Client: The target is the bacterial large ribosomal subunit protein uL24, with this sequence: MNKKLHIKKGDTVFVNSGEYKGKQGKVLEVLVSKDRAIVEGVNIMSKHTKPNAQSPQGGIIKKEAPIHISNLMLLDPSSGKPTRIGRKRNEKNKLVRYSKKSGEEIK

The starting minibinder is: DELEREKKEYREKFGGYLDIFTRILRNRLKKGPPTDQTYIDFNGMMRSVLRKKGYSDLEILDLLLFVIELAQ

Consultant: All structures and binding changes here are a computational model's predictions, not experimental observations.

Client: What happens with Glu6 to Ala in the binder's helix 1 and Arg47 to Asp in helix 3?

Consultant: Predicted binding is weaker, with no reliable placement on the target. Glu6 originally forms a salt bridge with target Arg84, and Arg47 with target Asp35, despite lying near the like-charged Lys3. Losing either pairing could matter.

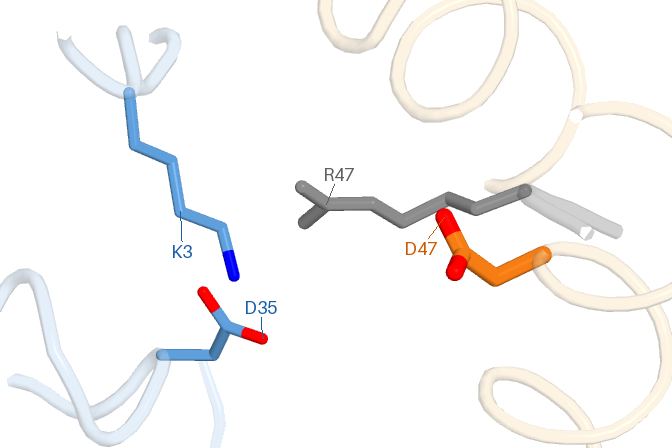
Arg47 to Asp near target Lys3 and Asp35, with the old side chain gray, the new one orange and target residues blue. Here and below, any dashes link polar atoms that lie close in one sampled model; some don't hold up in repeat predictions, and the text doesn't count them.

Client: And Phe66 to Ala in helix 4, with Gln72 to His at the tail?

Consultant: It comes out behind in the prediction, and its position is uncertain. The starting Phe66 rests against target Arg84, while Gln72 hydrogen-bonds to the target's Asn16 backbone. Their separate effects are unknown.

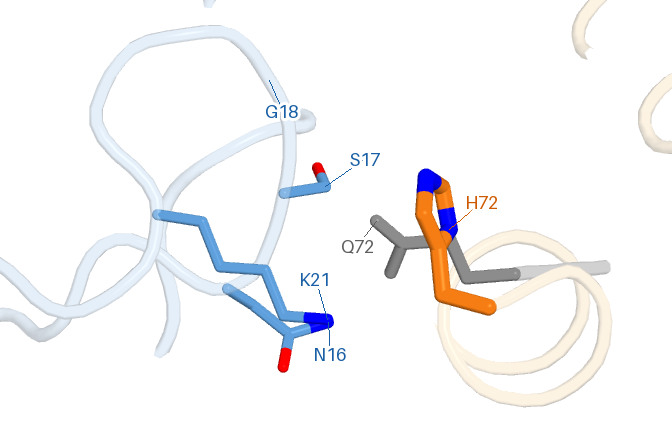
Gln72 to His near target Asn16, Ser17, Gly18 and Lys21.

Client: What about Asp57 to Ala in helix 4?

Consultant: That is a predicted loss, without a dependable bound structure. Asp57 only grazes target Lys3, so the contacts do not explain it.

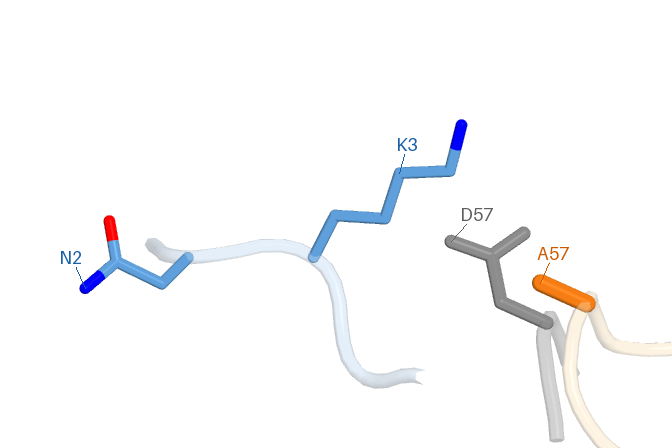
Asp57 to Ala beside target Asn2 and Lys3.

Client: How about Arg47 to Lys, with Leu61 to Ile in helix 4?

Consultant: Predicted binding is stronger, making this the best design so far. Lys47 keeps the bridge to target Asp35 without arginine's close approach to Lys3. Ile61, like leucine, touches target Leu5, His6 and Ile69, and binder Leu58 now reaches Leu5 too. Less repulsion or a better fit could be responsible.

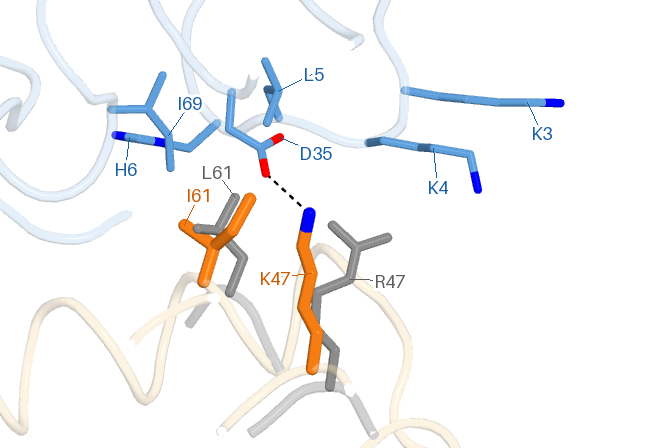
Leu61 to Ile and Arg47 to Lys among target Lys3, Leu5, His6, Asp35 and Ile69.

Client: Building on that, what does Ile68 to Arg in helix 4 do?

Consultant: It brings a large predicted gain and is carried forward. Isoleucine simply leans on target Ser70. Arginine hydrogen-bonds to the target's Asn16 and Ser70 backbones, and to Ser17 and Asn71. Its long reach and branched hydrogen-bond donor tip seem suited to these polar loops. Binder Asp36 and Tyr39 also gain contacts there, although binder Asn43 loses its bond to target Asp35.

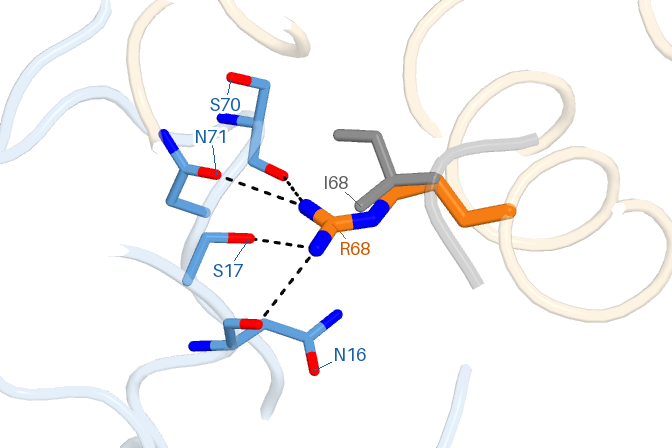
Ile68 to Arg among target Asn16, Ser17, Ser70 and Asn71.

Client: What of Tyr39 to Ser in helix 3, plus Ile61 to His?

Consultant: Predicted binding is much weaker, and no convincing complex emerges. Tyr39 lies against target Ser17, and Ile61 against target His6, Ile69 and Ser70. Shrinking one or making the other polar may spoil the fit.

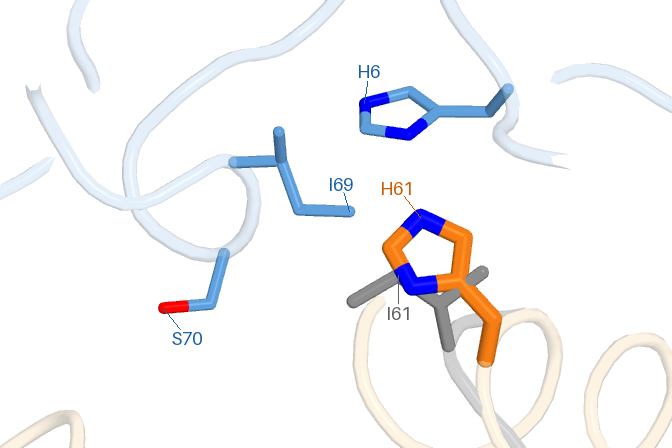
Ile61 to His near target His6, Ile69 and Ser70.

Client: And Leu58 to Asp in helix 4, with Arg68 to Ile?

Consultant: This falls far behind in the prediction. Asp58 gains a salt bridge to target Arg87 but loses leucine's contact with target Leu5. Binder Ile68 merely touches target Ser70, abandoning arginine's hydrogen bonds. The new bridge apparently cannot compensate.

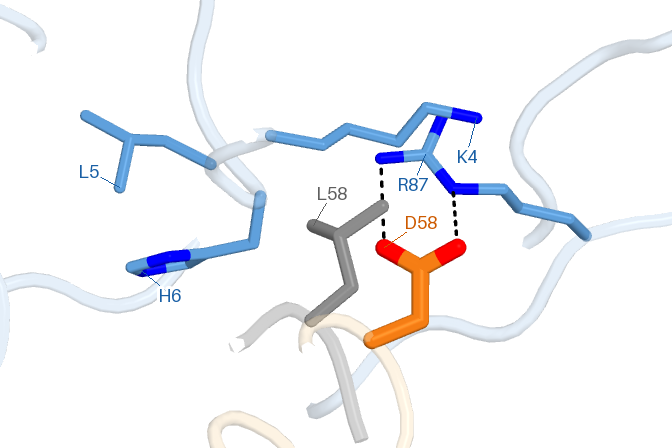
Leu58 to Asp near target Lys4, Leu5, His6 and Arg87.

Client: What does Lys47 to Glu do alone?

Consultant: It causes a large predicted loss. The salt bridge with target Asp35 becomes a meeting of negative charges, and binder Arg68 loses its bond to the target's Asn16 backbone. Repulsion is the likely cause, despite new hydrogen bonds elsewhere.

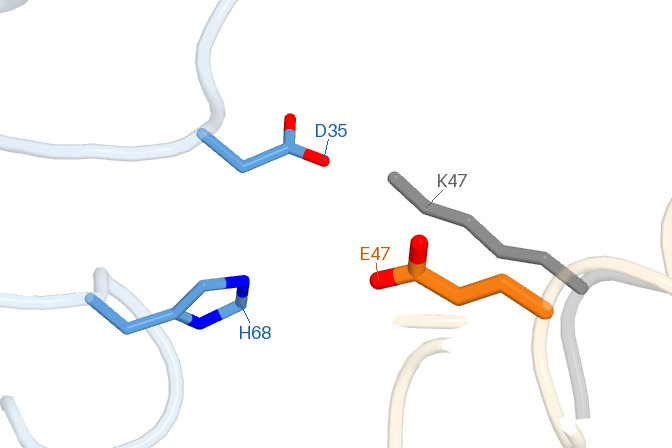
Lys47 to Glu beside target Asp35 and His68.

Client: Suppose Lys47 to Glu comes with Ile61 to Gln?

Consultant: The variant is far inferior by the score to the best design so far. Gln61 hydrogen-bonds to the target's Lys4 backbone and His6, but gives up isoleucine's contacts with Ile69 and Ser70. Glu47 again faces target Asp35, so glutamine's own effect is unclear.

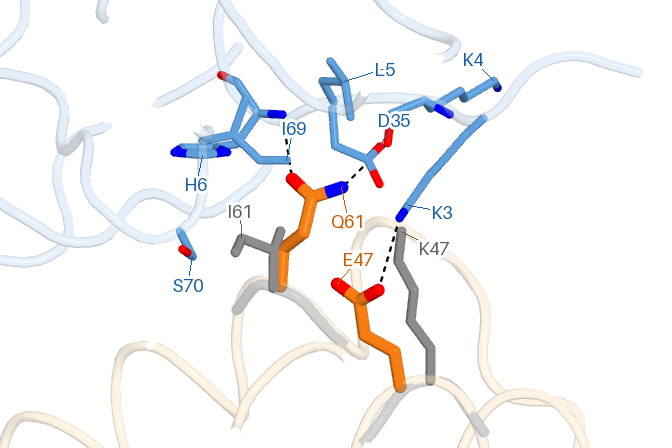
Ile61 to Gln and Lys47 to Glu among target Lys4, His6, Asp35, Ile69 and Ser70.

Client: How do Lys8 to Arg in helix 1 and Asp36 to Ala in helix 3 fare?

Consultant: They come out ahead in the prediction, and both are kept. Neither residue at position 8 contacts the target consistently. Ala36 retains the backbone hydrogen bond to target Asn71 while shedding aspartate's contacts with Ser17 and Gly18. Removing a charge pressed against that loop may help, but neither substitution is isolated.

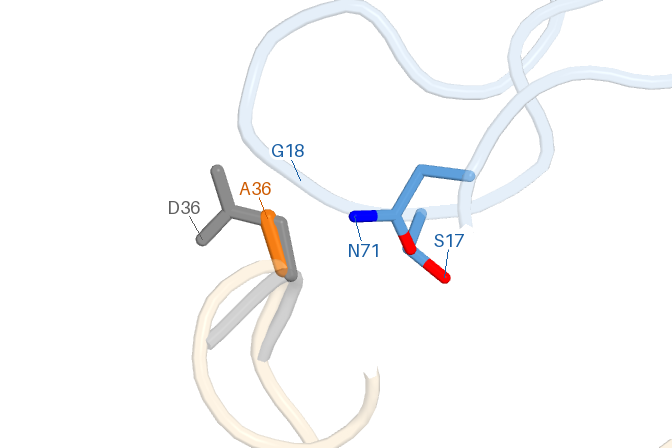
Asp36 to Ala near target Ser17, Gly18 and Asn71.

Client: From there, what about Leu58 to Ile and Ile61 to Leu?

Consultant: Predicted binding is much weaker. Leu58 spans target Lys3, Lys4, Leu5, His6 and Arg87, whereas Ile58 retains only Lys4. Leu61 keeps target His6 and Ile69 but loses Ser70. These side chains are isomers, which suggests that branching matters as well as hydrophobicity.

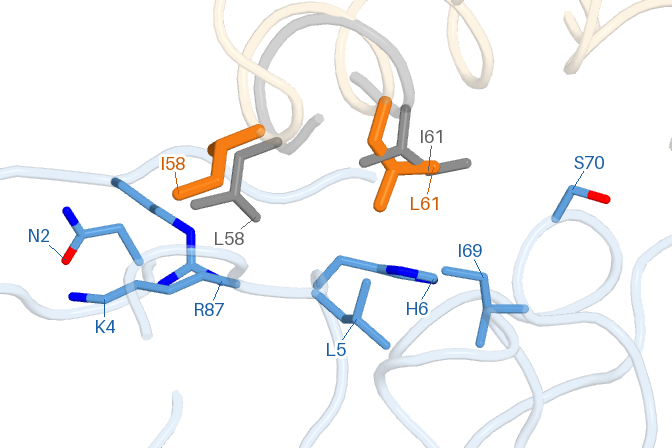
Leu58 to Ile and Ile61 to Leu among target Lys4, Leu5, His6, Ile69, Ser70 and Arg87.

Client: And Ile61 to His with Arg68 to Ile?

Consultant: The predicted loss is large, with no trustworthy binding arrangement. Isoleucine cannot supply Arg68's side-chain hydrogen bonds, and histidine may fit poorly where Ile61 meets target His6, Ile69 and Ser70.

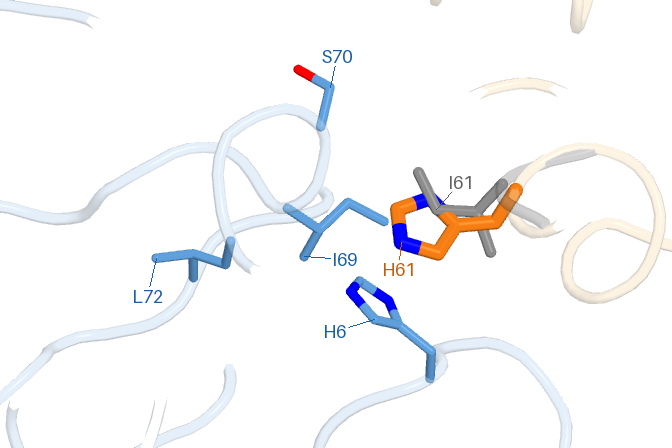
Ile61 to His, laid onto the earlier design's pose, near target His6, Ile69, Ser70 and Leu72.

Client: What about Tyr10 to Val in helix 1, with Arg68 to Lys?

Consultant: That ends up far behind in the prediction. Tyr10 hydrogen-bonds to target Arg84 and Lys100, while valine just brushes Arg84. Lys68 still bonds to target Ser70 and Asn71 but misses Asn16 and Ser17. Charge alone may not replace arginine, though losing tyrosine could also explain the result.

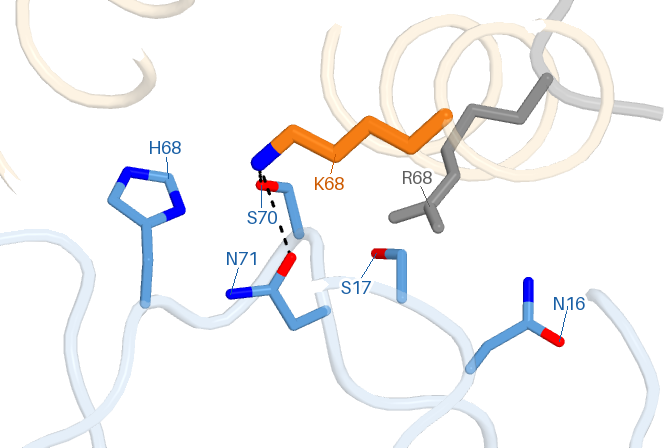
Arg68 to Lys among target Asn16, Ser17, Ser70 and Asn71.

Client: What follows from Glu69 to Ser in helix 4?

Consultant: Predicted binding is far weaker, and the binder's placement becomes doubtful. Glu69 lies along target Arg84 and forms a salt bridge with it. Short, neutral serine probably cannot hold that partner.

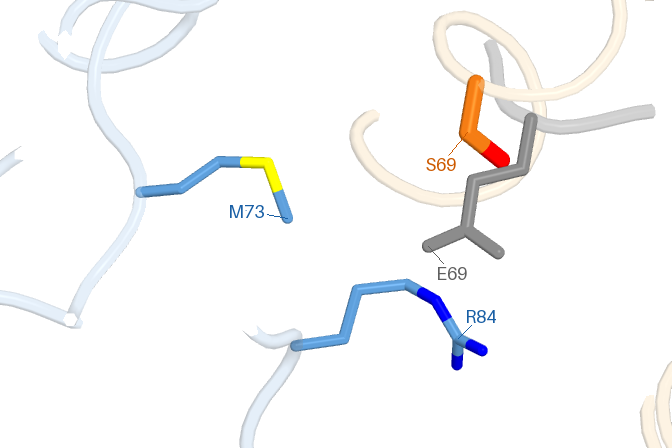
Glu69 to Ser near target Met73 and Arg84.

Client: And Ile61 to Leu with Leu65 to Lys, both in helix 4?

Consultant: The pair is far inferior by the score and yields no credible bound position. Leu65 sits against target Arg84, where lysine could be repelled. Leucine may also fit less well than Ile61 against target His6, Ile69 and Ser70.

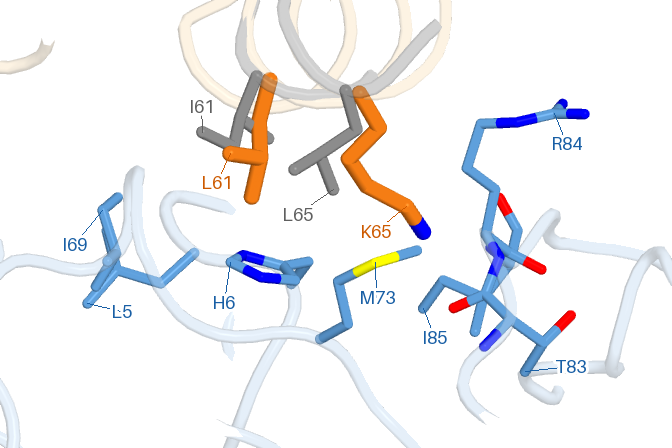
Leu65 to Lys and Ile61 to Leu, laid onto the earlier design's pose, near target His6, Ile69, Met73 and Arg84.

Client: How does Tyr39 to Gln do?

Consultant: It gives a large predicted loss. Gln39 hydrogen-bonds to target Asn71, replacing tyrosine's contact with Ser17 and backbone bond to Ser70. Binder Ala36 also loses target Asn71, and Ile40 loses target His68. The aromatic ring may help seat helix 3.

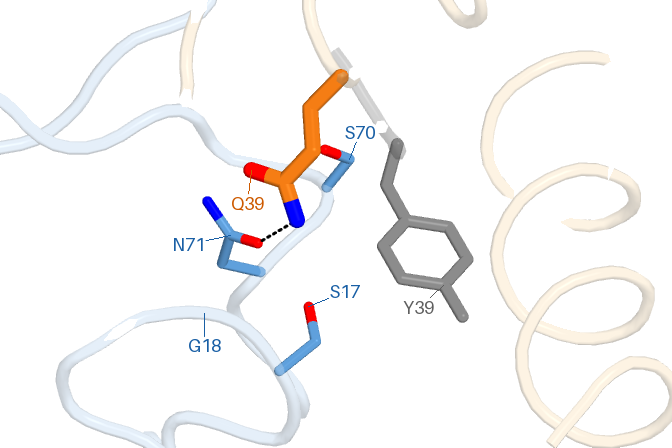
Tyr39 to Gln near target Ser17, Gly18, Ser70 and Asn71.

Client: Which design is best overall?

Consultant: The one combining Lys8 to Arg, Asp36 to Ala, Arg47 to Lys, Leu61 to Ile and Ile68 to Arg. Its predicted binding is much stronger than the starting design's, with a confidently modelled interface. Its sequence is: DELEREKREYREKFGGYLDIFTRILRNRLKKGPPTAQTYIDFNGMMKSVLRKKGYSDLEIIDLLLFVRELAQ

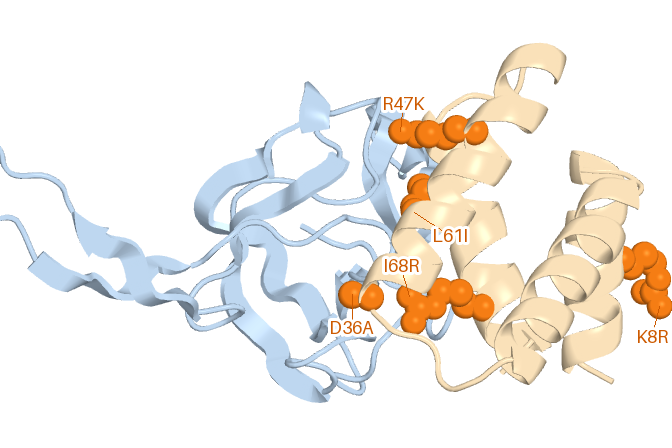
The final complex, with the target pale blue, the binder pale orange and side chains that differ from the start as orange spheres.

Client: What does this target want from a binder?

Consultant: The predictions favor binder helices 3 and 4 against the target's polar loops. The clearest single-substitution evidence supports Arg68 bonding to target Asn16, Ser17, Ser70 and Asn71, aromatic Tyr39 against target Ser17, positive Lys47 opposite target Asp35, and negative Glu69 opposite target Arg84.

Paired substitutions more tentatively favor hydrophobic Leu58 and Ile61 around target His6, Leu65 and Phe66 against target Arg84, Tyr10 bonding to target Arg84 and Lys100, and a small, neutral residue at binder position 36.

The predictions argue against placing an acid near target Asp35, stripping away target Arg84's partners, replacing binder Asp57 with alanine, or trading well-fitted side chains for an isolated polar contact.